Scientist: The target is a STAS domain-containing protein from Pseudonocardia: MTLAESAPMGIAVPAAGFYTITLRGSLDRVVGARLLRLVDARLQMAAYGHAVTRHVLLDVGGLDAVDPGGEAALRHAAHACDRRGITLDLVGAAAVGPHLGIGARQALARYRSFPDVPTAVAALTD

The starting minibinder is: MTPNERELAALMAEFKRLLREYKRIGGAGNVEIEVALAVTMFRIMETVDKVAEERGVDPDALLRKVIRYLLH

Folding the sequences together gives this model.
């Protein structure tokens, strides 16, 4: 369930240890900068013990475009999570892929993707 | 103080209150307070963007200052 939303982004905490960011529309340099700010803020909260975060889920099922600036932001977000031992996985990449250009599809294909948030939570909690 | 600056101050105060409650009850795994913290941080970030625009300053720089205050 999305708990707070401001186009093009929303957030949720679907279970303990999970943080979900939902994206809609175009993932470009501007949206990418906002994504990085959300991730950085969450990682800092986790580092100070103000939130339990083991998994970040990025729901991409609502995207209709990803450009090189958005691809770079995604890579930086994944790297930042990895440095902290936090996984970053996608949700909805397979379903949205046919609607994206080949470069965007290939960029998203680099990441593990789950069909939906409940499936991701079940898989990663186990 | 602009309306956005007033809202930001109120959200920051609420975040601090939630953190105190979170620590008081033993913290980790209390999903209800963690949800409230996440939502409040999301609103802080939105409001920081508005304040940064009003002031003509870099929103990333302003957000770093806000987060430093909130988390230290």
């Amino acid at each position: 369930m999305t708990l707070a939303e401001s186009a093009p982004m929303g957030i949720a905490v679907p279970a303990a240890g999970f943080y979900t960011i939902t994206l809609r529309g175009s993932l470009d340099r501007v949206v990418g900068a906002r994504l990085l700010r959300l991730v950085d803020a969450r990682l800092q909260m986790a580092a100070y013990g103000h939130a339990v975060t083991r998994h970040v889920l990025l729901d991409v099922g609502g995207l209709d475009a990803v450009d090189p600036g958005g691809e770079a932001a995604l890579r930086h977000a994944a790297h930042a999570c990895d440095r902290r031992g936090i996984t970053l996985d996608l949700v909805g990449a397979a379903a949205v892929g046919p609607h994206l250009g080949i470069g965007a599809r290939q960029a998203l294909a680099r990441y593990r993707s789950f069909p939906d948030v409940p499936t991701a939570v079940a898989a990663l909690t186990d | 103080m602009t309306p956005n600056e007033r809202e930001l101050a109120a959200l920051m105060a609420e975040f601090k209150r939630l953190l105190r409650e979170y620590k008081r009850i033993g913290g980790a795994g209390n999903v209800e307070i963690e949800v409230a913290l996440a939502v409040t941080m999301f609103r802080i970030m939105e409001t920081v963007d508005k304040v940064a625009e009003e002031r003509g300053v870099d929103p990333d720089a302003l957000l770093r200052k806000v987060i430093r205050y909130l988390l230290h």

Colleague: Every structure and binding outcome here is computed, not measured.

Scientist: What does the binder change Val35Thr do? That valine, in helix 2, rests against target Leu3 and Val13.

Colleague: The modelled interface improves, and this becomes the baseline. Threonine keeps target Val13 and trades Leu3 for Thr2. It is about valine's size but has a hydroxyl, which may suit a partly exposed spot beside the target's N-terminus.

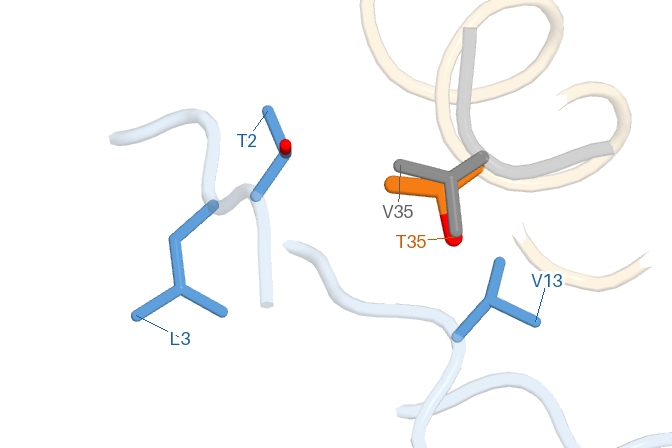
Val35Thr, with the old side chain gray, the new one orange, and target Thr2, Leu3 and Val13 blue. These views use one predicted model apiece and draw its polar contacts as dashes; some don't hold up in repeat predictions, and the text doesn't count them.

Scientist: And Glu46Gln + Leu63Lys + Ile67Val? The glutamate hydrogen-bonds to target Ser6, while the leucine and isoleucine, in helix 3, touch target Arg37 and Ala41 respectively.

Colleague: Together they are predicted to be harmful, and are dropped. The lysine gains a salt bridge to target Asp40 and the valine meets target Gln44, but the glutamine has no stable partner. Losing the hydrogen bond and some hydrophobic bulk may outweigh the gains.

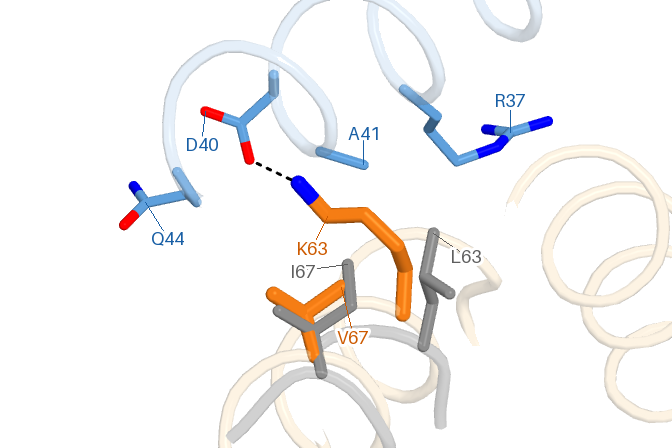
Leu63Lys + Ile67Val, with target Arg37, Asp40, Ala41 and Gln44.

Scientist: What about Leu19Val + Leu37Ile + Asp60Thr? Binder Leu19 lies against target His50, binder Leu37 grazes target Met45 and His50, and the aspartate forms a salt bridge with target Arg37.

Colleague: This round is predicted to be harmless but brings no gain, so the baseline stays. The first two positions keep their contacts, and threonine still touches the arginine, suggesting that this salt bridge is dispensable.

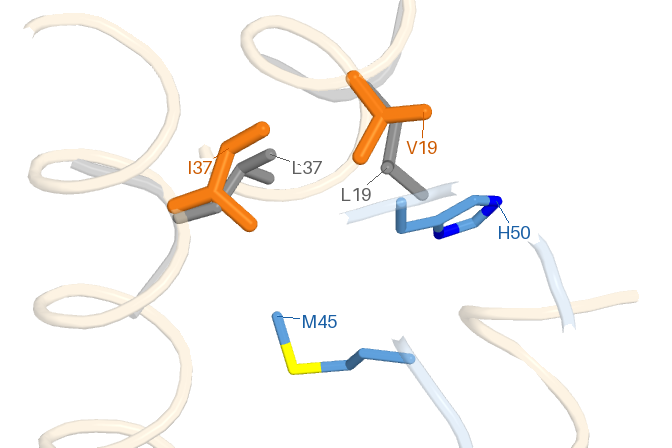
Leu19Val + Leu37Ile, with target Met45 and His50.

Scientist: How does Met45Val fare? The binder's methionine, in helix 2, contacts target Arg37 and Leu38.

Colleague: It is predicted to be helpful and is carried forward. Valine only brushes target Arg37, Leu38 and Ala41, while binder Pro59 and Asp60 now pack against that arginine. A shorter side chain may let its neighbours settle closer to the target helix.

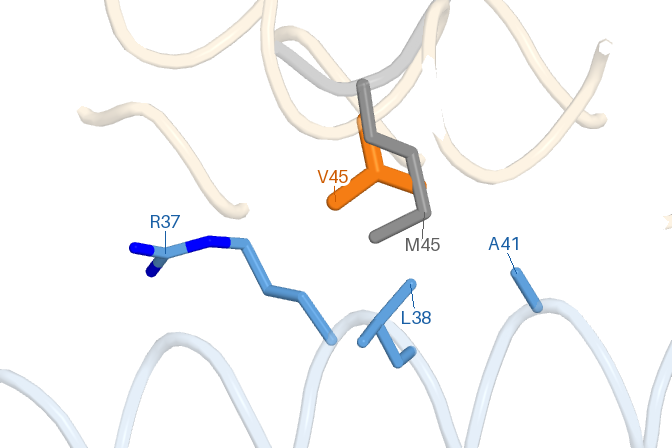
Met45Val, with target Arg37, Leu38 and Ala41.

Scientist: Take Leu19Val + Tyr22Arg + Glu46Asp. The leucine and tyrosine, in helix 1, touch target His50. The tyrosine also hydrogen-bonds to the backbone of target Gly49, and the glutamate to target Ser6.

Colleague: The modelled interface holds steady, and none is kept. Those contacts all survive, which probably explains it. The aspartate adds a salt bridge to target Arg34 without evident benefit.

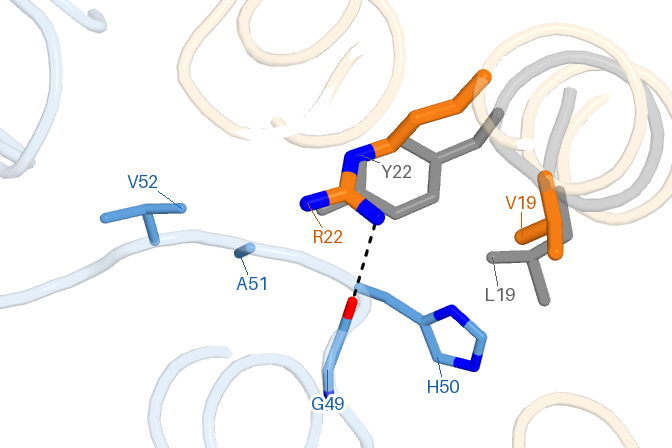
Tyr22Arg + Leu19Val, with target Gly49, His50, Ala51 and Val52.

Scientist: And Phe15Val + Gly29Leu + Leu71Trp? The phenylalanine sits on target Met45, the loop glycine skims target Ala16 and Val52, and the leucine nestles among target Gln44, Met45, Tyr48 and His50.

Colleague: The modelled interface deteriorates sharply, so the baseline stands. The new leucine reaches target Val52, but valine loses target Met45, tryptophan loses target Gln44, and binder Val31 leaves target Ala15 and Ala16. Disrupted hydrophobic packing is a likely cause, though no single change can be blamed.

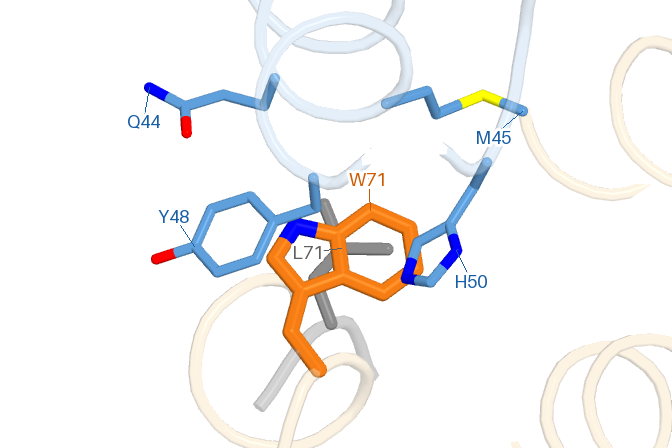
Leu71Trp, with target Gln44, Met45, Tyr48 and His50.

Scientist: What of Leu19Ser + Glu32Pro + Asp60Thr? The leucine touches target His50, the glutamate has no lasting target contact, and the aspartate packs and pairs with target Arg37.

Colleague: The modelled interface improves, and all three enter the baseline. Serine hardly reaches target His50, which binder Phe15 now touches, and threonine stays against the arginine. Proline makes no steady contact, but might stabilize the start of helix 2, where its ring is easily accommodated. The credit can't be divided.

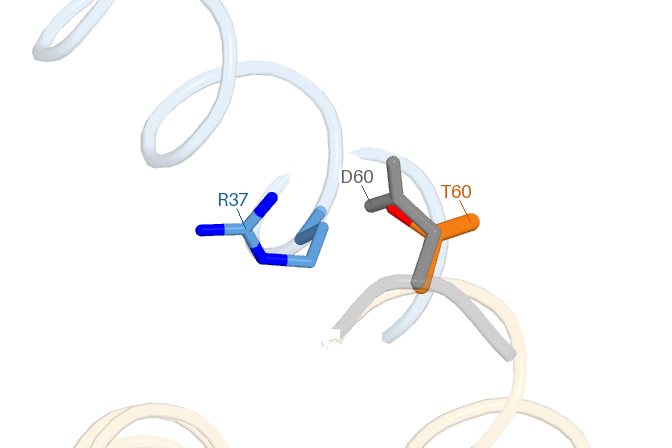
Asp60Thr, with target Arg37.

Scientist: How about His72Met? This terminal histidine leans on target Tyr48 and hydrogen-bonds to it.

Colleague: It is predicted to be harmless, and the baseline is unchanged. Methionine keeps the packing without the hydrogen bond, so that bond probably contributes little.

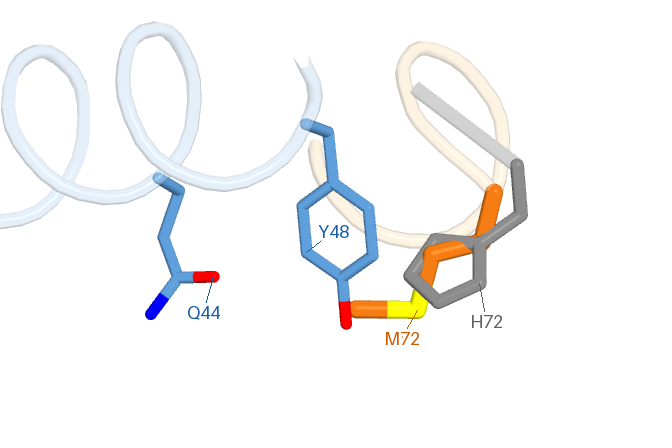
His72Met, with target Gln44 and Tyr48.

Scientist: And Ile67Leu, where the isoleucine in helix 3 meets target Ala41 and Gln44?

Colleague: The modelled interface is much the same, so isoleucine stays. Leucine touches the same pair, and binder Leu71 gains a backbone hydrogen bond to target His50. Either hydrophobic shape seems to fit.

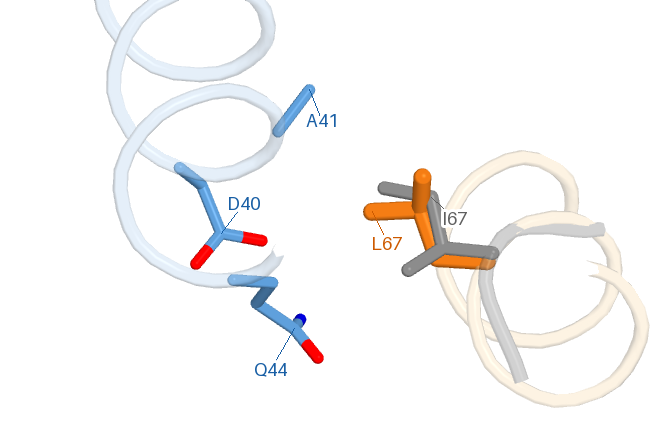
Ile67Leu, with target Asp40, Ala41 and Gln44.

Scientist: What happens with Glu34Phe? This helix 2 glutamate touches target Ala51 and hydrogen-bonds to the backbone of target Val52.

Colleague: That change is predicted to be harmful and is discarded. The ring still touches the alanine but cannot make the hydrogen bond. Binder Tyr22 also loses target His50, and binder Val31 loses target Ala15 and Ala16, suggesting that the glutamate anchors this whole region.

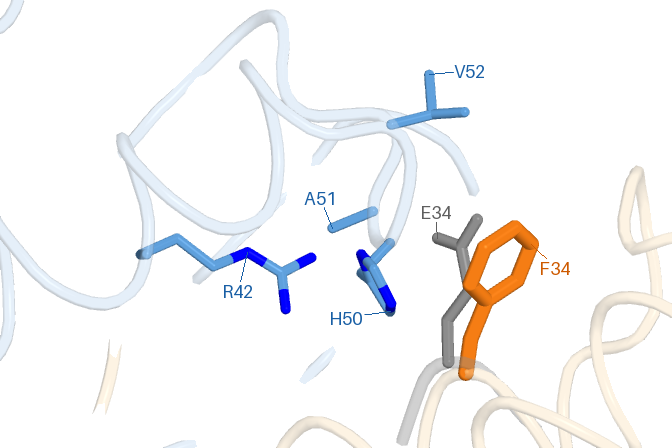
Glu34Phe, with target Arg42, His50, Ala51 and Val52.

Scientist: What does Tyr22Arg do alone? In this baseline the tyrosine rests on target His50.

Colleague: It is predicted to be harmless, and isn't adopted. Arginine keeps that contact and hydrogen-bonds to the backbone of target Gly49 and His50, while binder Phe15 loses the histidine. The gains and losses may cancel.

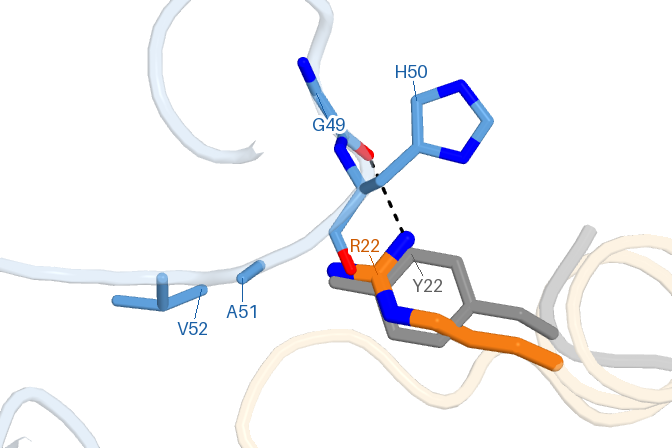
Tyr22Arg, with target Gly49, His50, Ala51 and Val52.

Scientist: And Pro59Tyr? The proline, in helix 3, lies against target Arg37.

Colleague: The modelled interface neither improves nor deteriorates, so proline remains. Tyrosine contacts the same arginine while binder Thr60 loses it, so the larger ring seems merely to redistribute the packing.

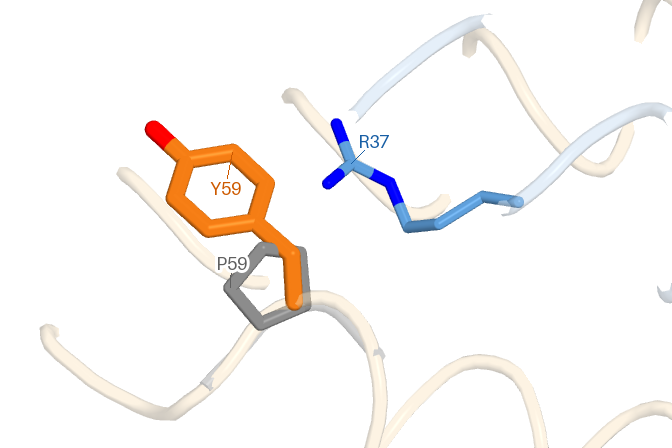
Pro59Tyr, with target Arg37.

Scientist: Consider Gly29Ala + Glu34Pro + Leu70Ile. The glycine lightly touches target Ala16 and Val52, the glutamate holds target Ala51 and the Val52 backbone, and the leucine grazes target His50.

Colleague: The modelled interface deteriorates, and the set is dropped. None of the new residues keeps a stable contact, and binder Val31 again loses target Ala15 and Ala16. The missing glutamate hydrogen bond is a plausible cause, as with Glu34Phe, though this round doesn't isolate it.

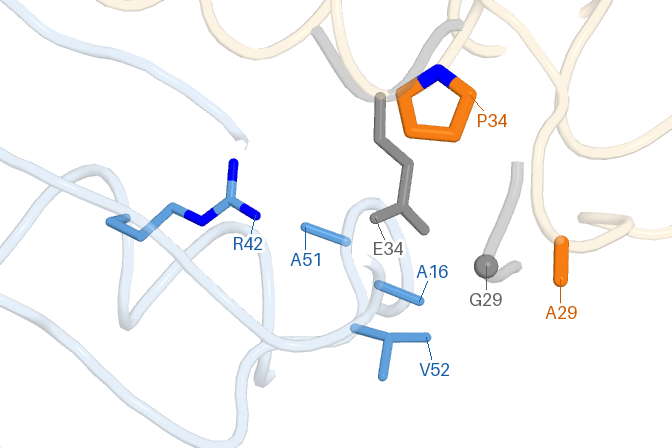
Glu34Pro + Gly29Ala, with target Ala16, Arg42, Ala51 and Val52.

Scientist: How does Glu46Leu do? By now this helix 2 glutamate has no consistent target partner.

Colleague: It is predicted to be harmless, leaving the baseline as it is. Leucine just brushes target Ser6 and Arg34, so the position appears peripheral. Binder Phe42 loses target Gly10, and binder Leu71 loses target Met45, at no apparent cost.

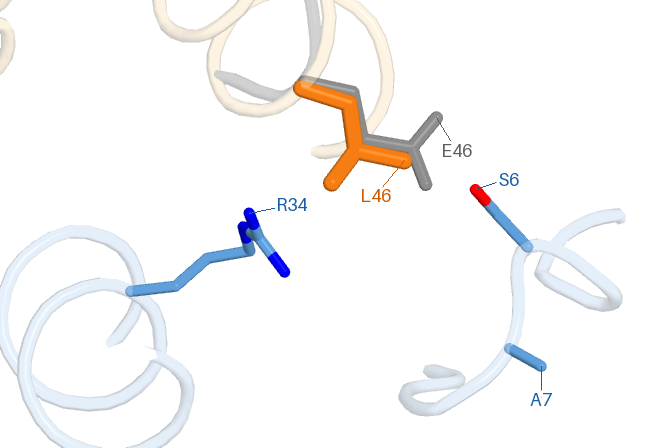
Glu46Leu, with target Ser6, Ala7 and Arg34.

Scientist: And Ser19Tyr + Val45Tyr + Asp49Trp? The serine skims target His50, the valine skims target Arg37, Leu38 and Ala41, and the aspartate forms salt bridges with target Arg34 and Arg37.

Colleague: The combination is predicted to be harmful and isn't kept. Binder Tyr19 meets target His50, and binder Tyr45 packs against target Met9, Arg37 and Leu38 and hydrogen-bonds to Arg34. Tryptophan touches both arginines without the salt bridges. However, binder Met41, Pro59 and Leu63 lose contacts with the target helix, so the added bulk may wedge the surfaces apart.

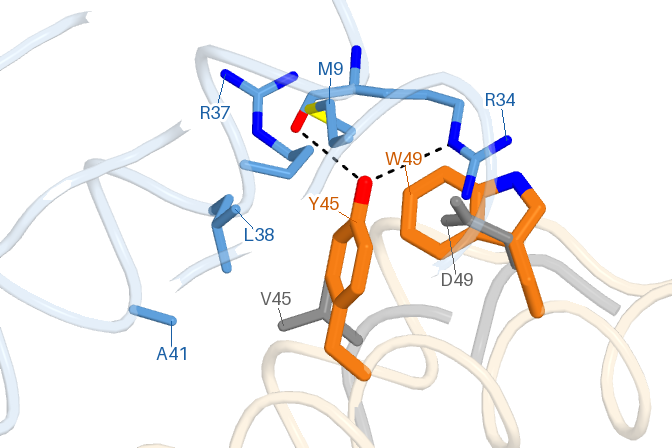
Val45Tyr + Asp49Trp, with target Met9, Arg34, Arg37, Leu38 and Ala41.

Scientist: What about Asp49Arg, replacing that same partner of target Arg34 and Arg37?

Colleague: The charge reversal is predicted to be harmless, though aspartate stays. The new arginine sits near both positive charges and packs against target Arg34. Binder Glu46 gains a salt bridge to that residue, perhaps offsetting the repulsion.

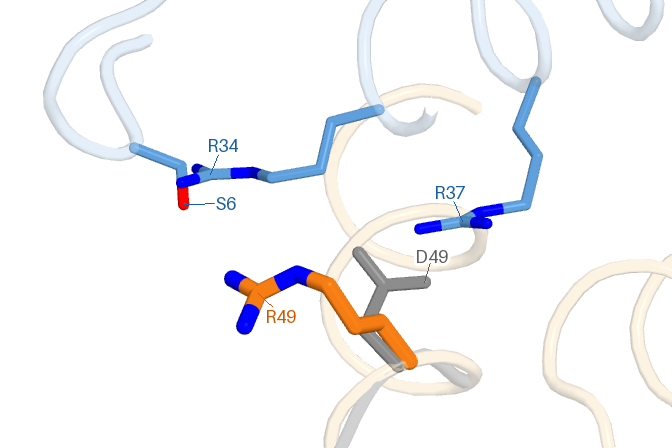
Asp49Arg, with target Ser6, Arg34 and Arg37.

Scientist: And Phe15Trp + Glu34Lys + Pro59Val? The phenylalanine touches target Met45 and His50, the glutamate holds target Ala51 and the Val52 backbone, and the proline meets target Arg37.

Colleague: Here the modelled interface deteriorates, so the baseline holds. Tryptophan and valine keep their predecessors' partners, but lysine has none. Binder Val31 loses target Ala15 and Ala16, and binder Phe42 loses target Met9. Lysine's side chain cannot accept a backbone hydrogen bond, making it the likeliest culprit.

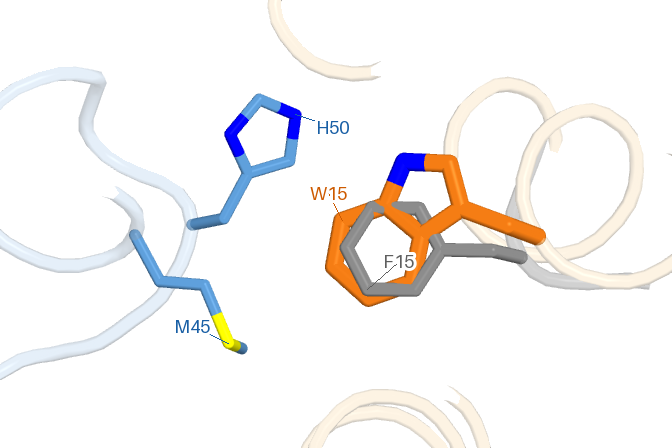
Phe15Trp, with target Met45 and His50.

Scientist: Which design comes out best overall?

Colleague: The one carrying Leu19Ser + Glu32Pro + Val35Thr + Met45Val + Asp60Thr. Its interface is confidently predicted and, as modelled, greatly improves on the start. Its sequence is: MTPNERELAALMAEFKRLSREYKRIGGAGNVPIETALAVTMFRIVETVDKVAEERGVDPTALLRKVIRYLLH

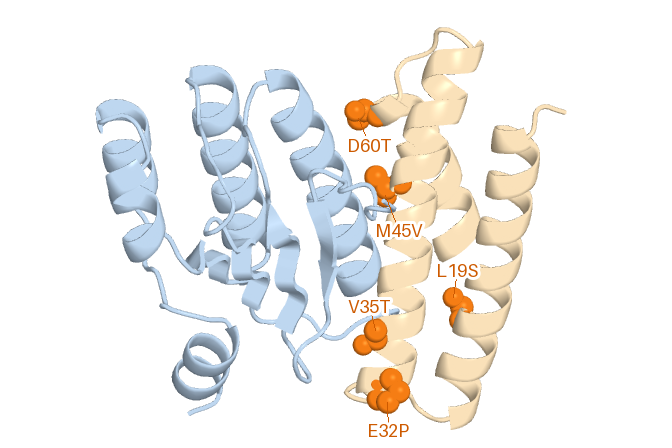
The final complex, with the target pale blue, the binder pale orange, and side chains that differ from the start as orange spheres.

Scientist: So what does this target want from a binder?

Colleague: The predictions favor hydrophobic side chains along the target helix, with binder Phe15, Met41, Ile67 and Leu71 covering target Ala41, Gln44, Met45 and Tyr48. Binder Phe42 adds packing against target Met9, Gly10, Ile11 and Leu38, although neither it nor binder Met41 is varied.

They also favor glutamate at binder position 34, bonded to the backbone of target Val52, with binder Val31 against target Ala15 and Ala16. Threonine suits binder position 35, and compact valine suits position 45. Binder positions 49, 59, 60 and 63 surround target Arg37, where fit seems to matter more than any one salt bridge. Binder positions 22, 46 and 72 are comparatively forgiving.

The predictions argue against replacing binder Glu34. Less certainly, since those changes come in groups, they argue against shrinking binder Phe15, enlarging binder Gly29 or Leu71, or crowding positions 45 and 49 with large aromatic rings.